User: The target is T6SS immunity protein Tdi1 C-terminal domain-containing protein.

Target sequence: MSLTWNELTIRFDHIEREKLVEDWQWLVGSALPILITSVGDAFLQTASGEIYWLITGSGEFEKVADSYEDFQSKLQDNELVNEWFLIPVVAQLKELGVNLVDGKLYGFKQLPVLGGAYEPENYELSDIEVYFAMSGQINLKIKDIPDGTQVNFTITD

Starting minibinder: NIEEKKRELKERFKNFPGVEEDKDGKLHFQVNIHRRKPGDDDDDDDEKKEVDLNFEFRFKDDDQ

Predicted complex (target, then binder):
Amino acid sequence: MSLTWNELTIRFDHIEREKLVEDWQWLVGSALPILITSVGDAFLQTASGEIYWLITGSGEFEKVADSYEDFQSKLQDNELVNEWFLIPVVAQLKELGVNLVDGKLYGFKQLPVLGGAYEPENYELSDIEVYFAMSGQINLKIKDIPDGTQVNFTITD
Amino acid sequence: NIEEKKRELKERFKNFPGVEEDKDGKLHFQVNIHRRKPGDDDDDDDEKKEVDLNFEFRFKDDDQ
Repeated sequence: MSLTWNELTIRFDHIEREKLVEDWQWLVGSALPILITSVGDAFLQTASGEIYWLITGSGEFEKVADSYEDFQSKLQDNELVNEWFLIPVVAQLKELGVNLVDGKLYGFKQLPVLGGAYEPENYELSDIEVYFAMSGQINLKIKDIPDGTQVNFTITD
Repeated sequence: NIEEKKRELKERFKNFPGVEEDKDGKLHFQVNIHRRKPGDDDDDDDEKKEVDLNFEFRFKDDDQ
């Protein structure tokens, strides 16, 4: 398997950092994105310099490094990179002919928190801003609903 | 623009498994909440509860 960093990350220079994660502010506070994965996750840096992994599929925000330097060191660990960037899934999406284009990422058709699988068939090319807004707003809405709860959603325009 | 983003979201949710659209254009579906990371094992069901949620996506218009 031969994947490059261009295939594992999403450029977001054209999007203001606060705006990109504004629908996640309820969870991430003042932390700002430093890297977006091609599978719709993000790494954010806090004001103190710590790095957190925003797991958009489940609405979780996990500390992964004490500093940017520590984070860069951990990016050399193949096991962590496999986990953080879902390399097997990205490779399978490429084999299926689903290739990244500017402004898009591999977003979930059905968020894992809502029952979707972390499998290639549950991903689709998605607008970066739309995906972060959708995943943030859904996870906010359900943040106090415990696992095992059956939810009847009604989505309105 | 905002209308294009809302249209994209509606199209994504129309393809959601089990989703139904009513005559007013509202989308309805039922899910079980389960928070897990990639690679975590699926847990057995917790005690079931049922709630109803009404939801509207919001997009801030910075160009207004």

Advisor: Every structure here, and every gain, loss or tie, is a computational estimate.

User: The first design is F29Y/V51A. On the binder's strands, F29 rests against target F153 and I155, and V51 against target T149. What happens?

Advisor: It ranks lower than the start. Y29 hydrogen-bonds to target Q110 but leaves I155, and A51 loses T149. The polar gain probably fails to repay the lost packing.

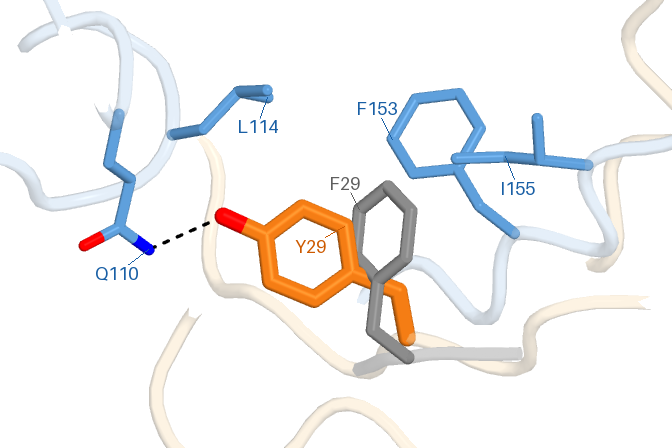
F29Y beside target Q110, F153 and I155, with the old side chain gray, the new one orange and target residues blue. Each close-up shows one of several predicted models, with close polar atoms joined by dashes; the text follows the consensus of the predictions, so the two can differ.

User: What about H34R/E47N/R58K, all in loops? H34 and R58 bond through their backbones to target V113 and Q137, while E47 grazes target G148.

Advisor: The modelled interface improves, making this the parent. Those bonds persist, and R34 adds one to target G115's backbone. N47 may also help by removing negative charge near target D147.

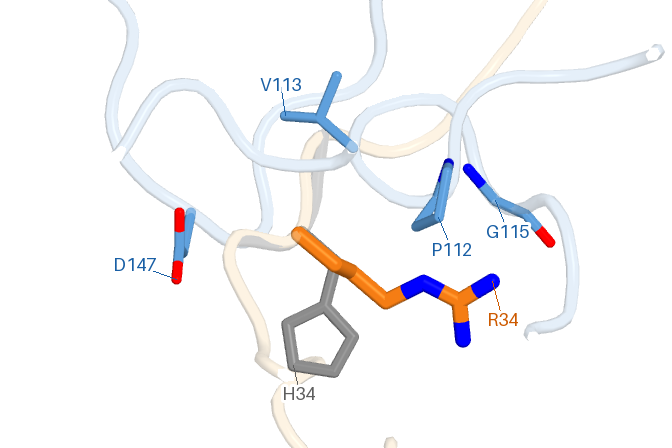
H34R near target V113 and G115.

User: Next is V31K/E56K. Strand residue V31 contacts target L114 and F153, and loop residue E56 meets target D157.

Advisor: It is predicted to be neutral, so the parent stays. K31 keeps both contacts and bonds to target Q110, while K56 bonds to D157's backbone. Lysine's long hydrocarbon stem may substitute for valine.

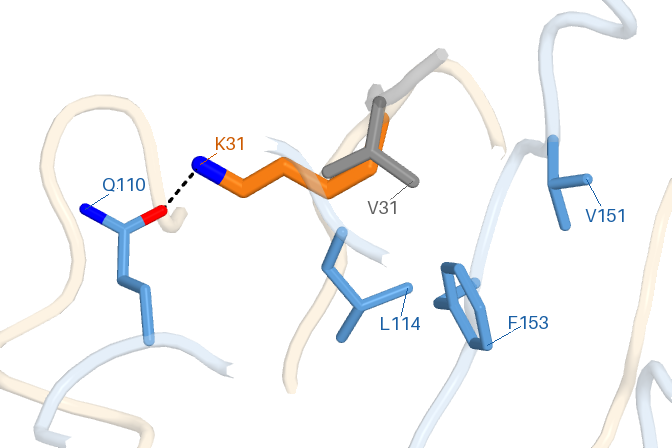
V31K with target Q110, L114 and F153.

User: And R12V/L53Y/F55S? Helical R12 forms a salt bridge with target E124. Strand residues L53 and F55 cover target I145, V151, F153, I138 and K141.

Advisor: This ranks far lower. The salt bridge disappears, S55 retains only F153, and both strand positions lose their backbone pairing with the target. Disrupted pairing and lost burial are plausible causes.

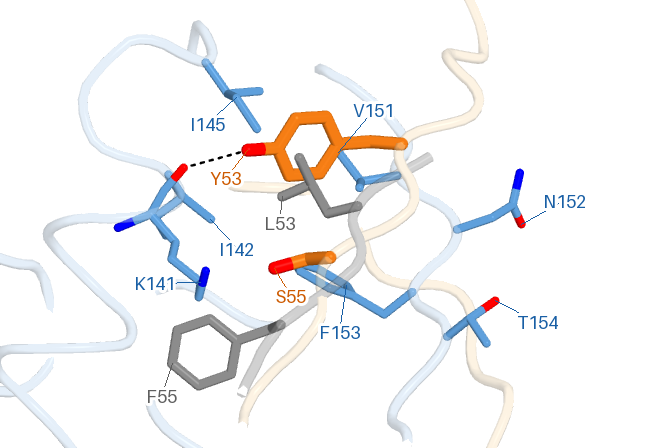
L53Y and F55S near target K141, V151 and F153.

User: How does E8R/F16S/N47K fare? Helical E8 touches target V130, loop residue F16 lies against target Q110 and L114, and N47 skims target G148 and T149.

Advisor: The modelled interface deteriorates. S16 and K47 make no lasting contact, and R8 approaches target K104. Both lost packing and repulsion between positive charges could contribute.

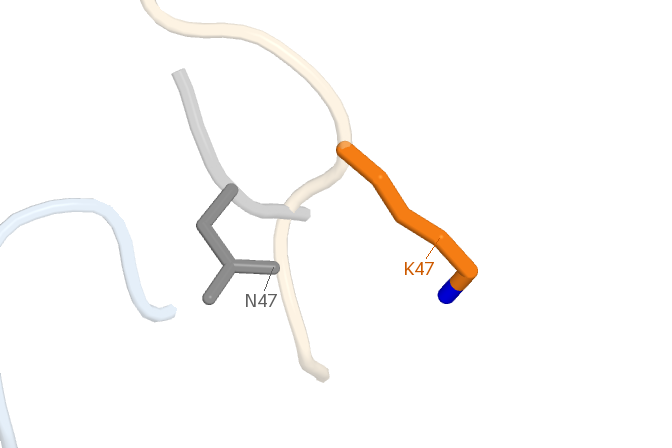
N47K, with the old binder overlaid on the new pose and no target residue close enough to draw.

User: Consider L27F/V31T/R36K. L27 pairs its backbone with target I155, V31 contacts target L114 and F153, and R36 bonds to target G116's backbone.

Advisor: The combination is predicted to be deleterious. F27 keeps the pairing, but T31 trades F153 for a bond to L114's backbone, and K36 loses G116. Threonine may be too short and polar here.

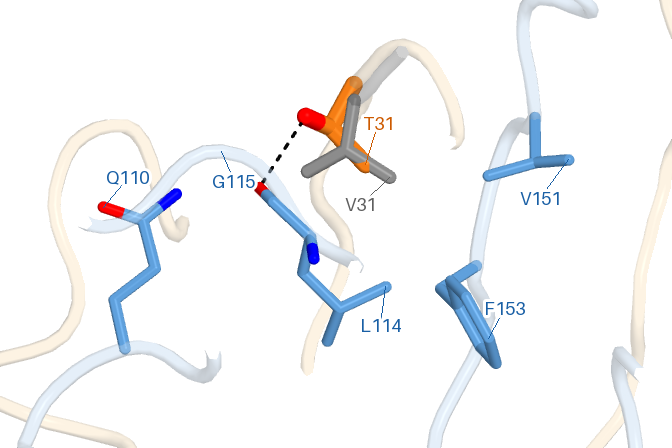
V31T beside target L114 and F153.

User: What of R35I/K49N/N54L? Loop residue R35 forms a salt bridge with target D147 and bonds to the target backbone nearby. K49 and N54 use their backbones to hold target Q150 and K141.

Advisor: The ranking is essentially unchanged, and the parent stays. I35 loses the salt bridge but lies against D147, N49 keeps its pairing, and L54 swaps K141 for target T154 and T156. New packing may offset the polar losses.

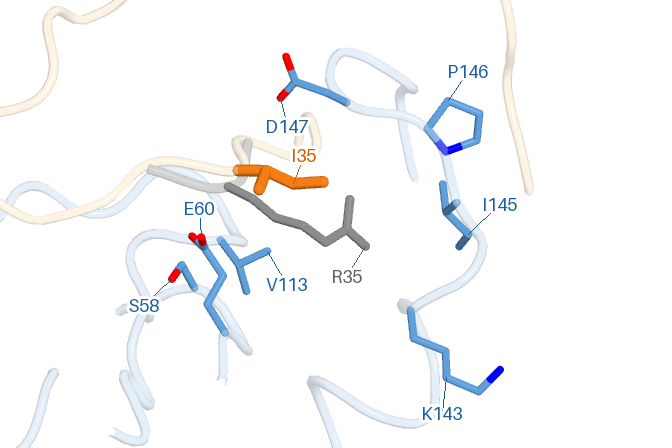
R35I near target I145 and D147.

User: Then comes F16I/N32Y. F16 touches target Q110 and L114, while strand residue N32 only brushes target Q150 and its surroundings.

Advisor: It ranks higher and becomes the parent. I16 keeps Q110, and Y32 both rests against and bonds to Q150. Binder N47 now pairs with target G148, suggesting a better-seated loop.

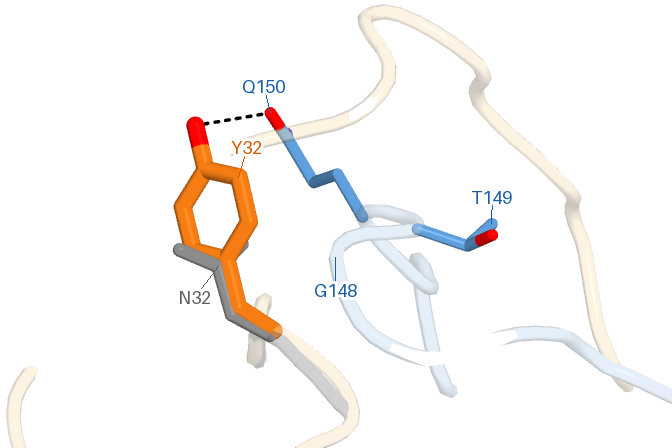
N32Y beside target G148, T149 and Q150.

User: And Y32K/D46N? Y32 holds target Q150, and loop residue D46 has marginal contact with target G148.

Advisor: The predicted effect is neutral, leaving the parent in place. K32 moves to G148, and N46 has no stable partner. Tyrosine's hold on Q150 therefore seems dispensable.

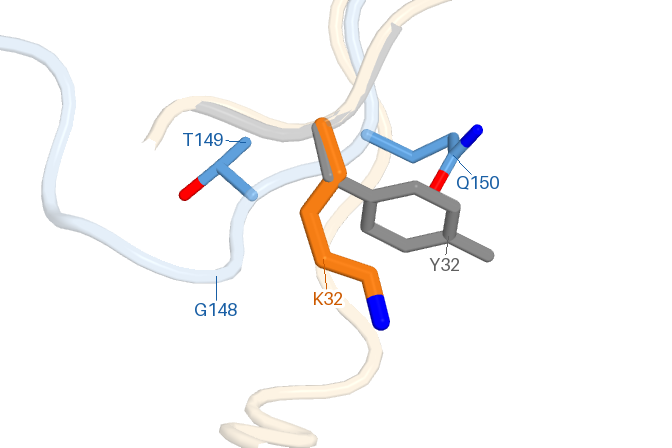
Y32K near target G148 and Q150.

User: What does K5Y/F57Q do? Helical K5 touches target V130, and loop residue F57 lies along the target helix at A133, M134 and Q137.

Advisor: The modelled interface deteriorates. Y5 keeps V130, but Q57 makes only glancing contacts. Glutamine probably covers this largely nonpolar patch poorly.

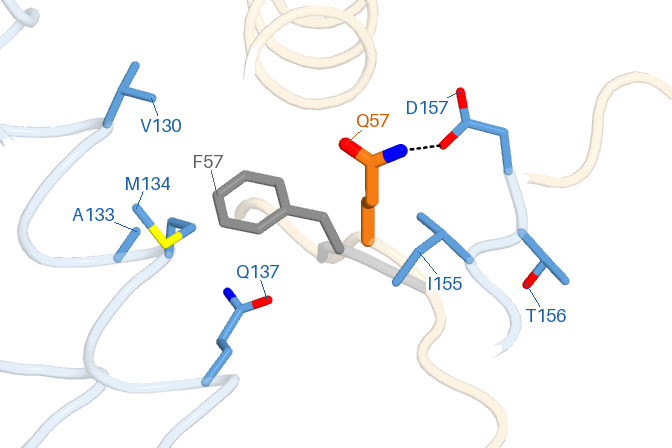
F57Q near target A133, M134 and Q137.

User: Next is F29E/N47S. F29 covers target F153 and I155, while N47 hydrogen-bonds to target D147, G148 and T149.

Advisor: This is predicted to be strongly deleterious. E29 bonds to target Q110 but abandons both hydrophobic partners, and S47 loses its hydrogen bonds. Placing a charge against nonpolar residues is likely costly.

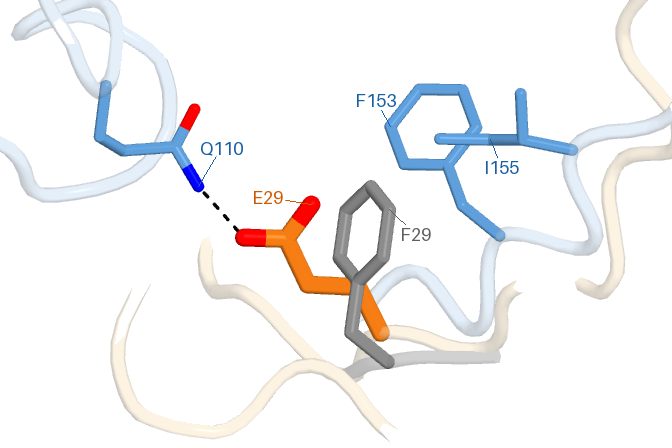
F29E with target Q110, F153 and I155.

User: How about L27F/K37R? L27 now also leans against target I155. Loop residue K37 touches target I55 and forms a salt bridge with target E62.

Advisor: It ranks lower. F27 keeps only backbone pairing, and R37 has no persistent contact despite retaining the charge. Shape may matter at either site.

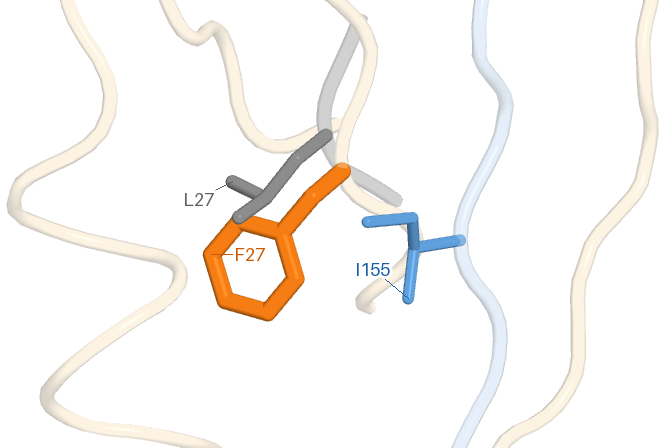
L27F beside target I155.

User: And K5F/P38L/F57L? K5 meets target V130, loop residue P38 sits against target L86 and Y118, and F57 against target A133, M134 and Q137.

Advisor: The prediction is deleterious. F5 gains contacts, but L38 detaches and L57 shifts to target I155 and D157. Binder R36 and K37 also lose contacts, so proline's rigidity may organize that loop.

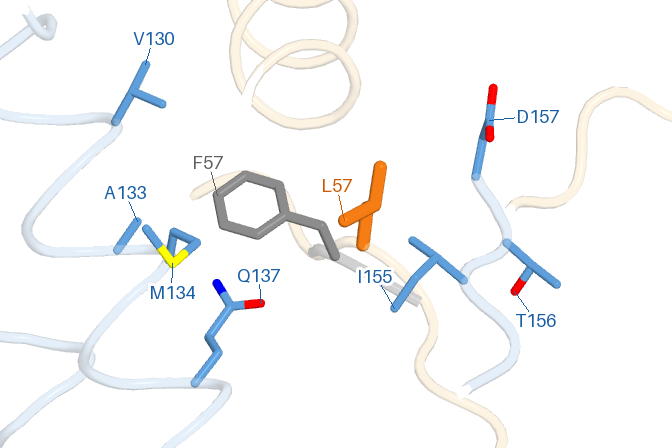
F57L near target M134, Q137 and I155.

User: What about F13I/L53V? Helical F13 touches target M134 and I138, and L53 contacts target K141, I145, V151 and F153.

Advisor: It ranks about level, so the parent stays. I13 makes only faint contact, while V53 loses I145 but keeps the rest and its backbone pairing. Smaller hydrophobic residues appear tolerable here.

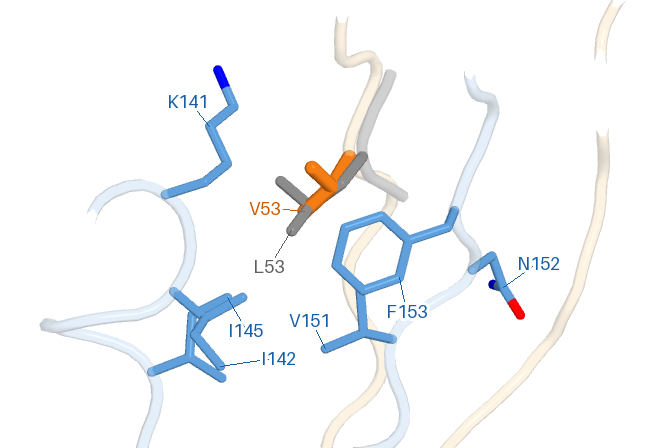
L53V among target K141, I145, V151 and F153.

User: Now L9V/F55M. Helical L9 touches target V130 and M134, while F55 spans target Q137, I138, K141, F153 and I155.

Advisor: This is predicted to be beneficial and becomes the parent. V9 keeps M134, and M55 keeps Q137, I138, K141 and its backbone pairing. Flexible methionine may fit more comfortably, though the contacts don't clearly explain the gain.

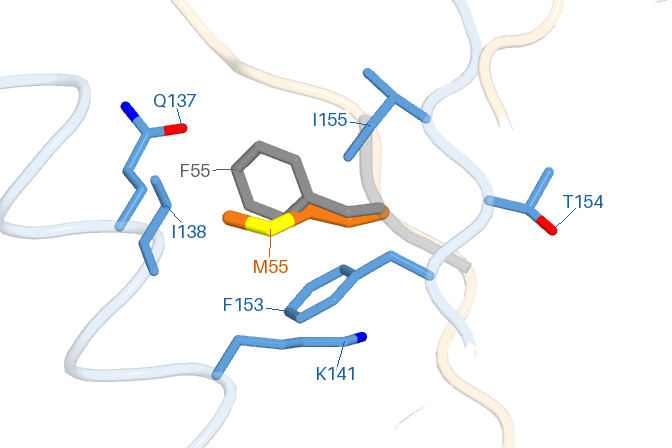
F55M beside target Q137, I138 and K141.

User: And G39K/N54V? Loop residue G39 has no regular partner, and N54's backbone bonds to target K141.

Advisor: The outcome is predicted to be neutral, and the parent stays. K39 remains free and V54 keeps the bond, which plausibly needs no particular side chain.

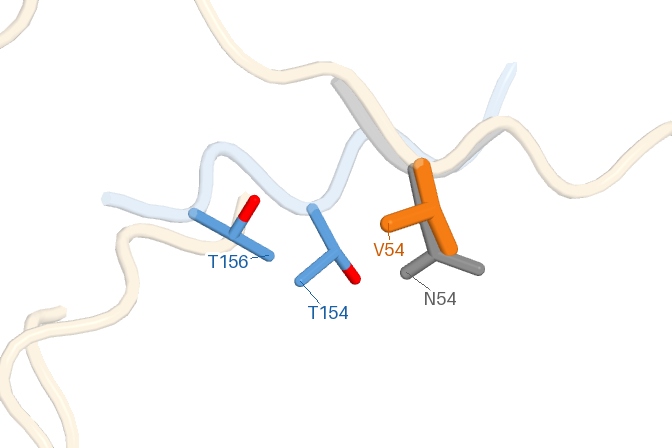
N54V near target T154 and T156.

User: What happens with E8F/I33N/N47Y? E8 bonds to target D127's backbone. Strand residue I33 contacts target I142 and V151, and both it and N47 pair with target G148.

Advisor: It ranks lower, and the pose shifts. F8 loses its bond and Y47 disengages. N33 trades packing and strand pairing for bonds to target K143, I145 and D147, probably a poor exchange.

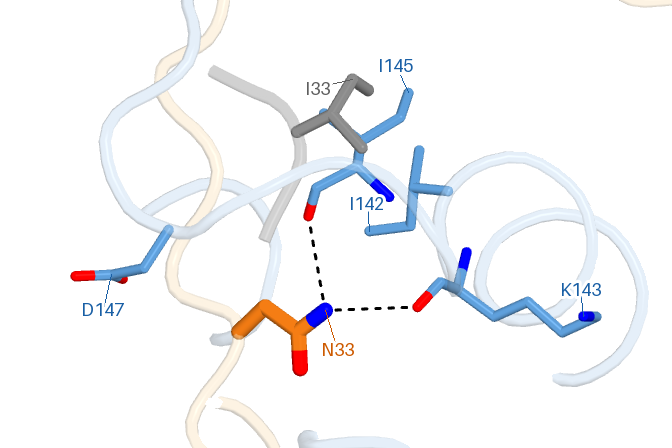
I33N near target I142, K143, I145 and D147, with the old binder overlaid on the new pose.

User: Which design is best overall?

Advisor: L9V/F16I/N32Y/H34R/E47N/F55M/R58K ranks far higher than the start, with a confidently predicted interface.

Its sequence: NIEEKKREVKERFKNIPGVEEDKDGKLHFQVYIRRRKPGDDDDDDDNKKEVDLNMEFKFKDDDQ

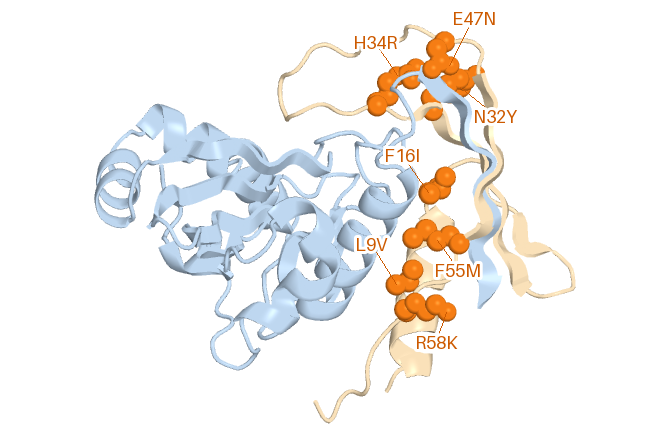
The final complex, with the target pale blue, the binder pale orange and mutated side chains as orange spheres.

User: What does this target want from a binder?

Advisor: The predictions favor binder strands pairing along target G148 to T156, backed by hydrophobic side chains: phenylalanine at 29, isoleucine at 33, leucine or valine at 53, and methionine or phenylalanine at 55. Binder F57 covers the target helix around M134.

Around that core, they favor keeping binder R12 for target E124, K37 for target E62, P38 for target L86 and Y118, and N47 for target D147 to T149. Binder positions 32 and 54 appear permissive.

They disfavor short polar residues at 16, 31, 33 and 55, tyrosine or glutamate at 29, glutamine or leucine at 57, and phenylalanine at 27. Every design changes several residues, so these individual preferences remain inferences.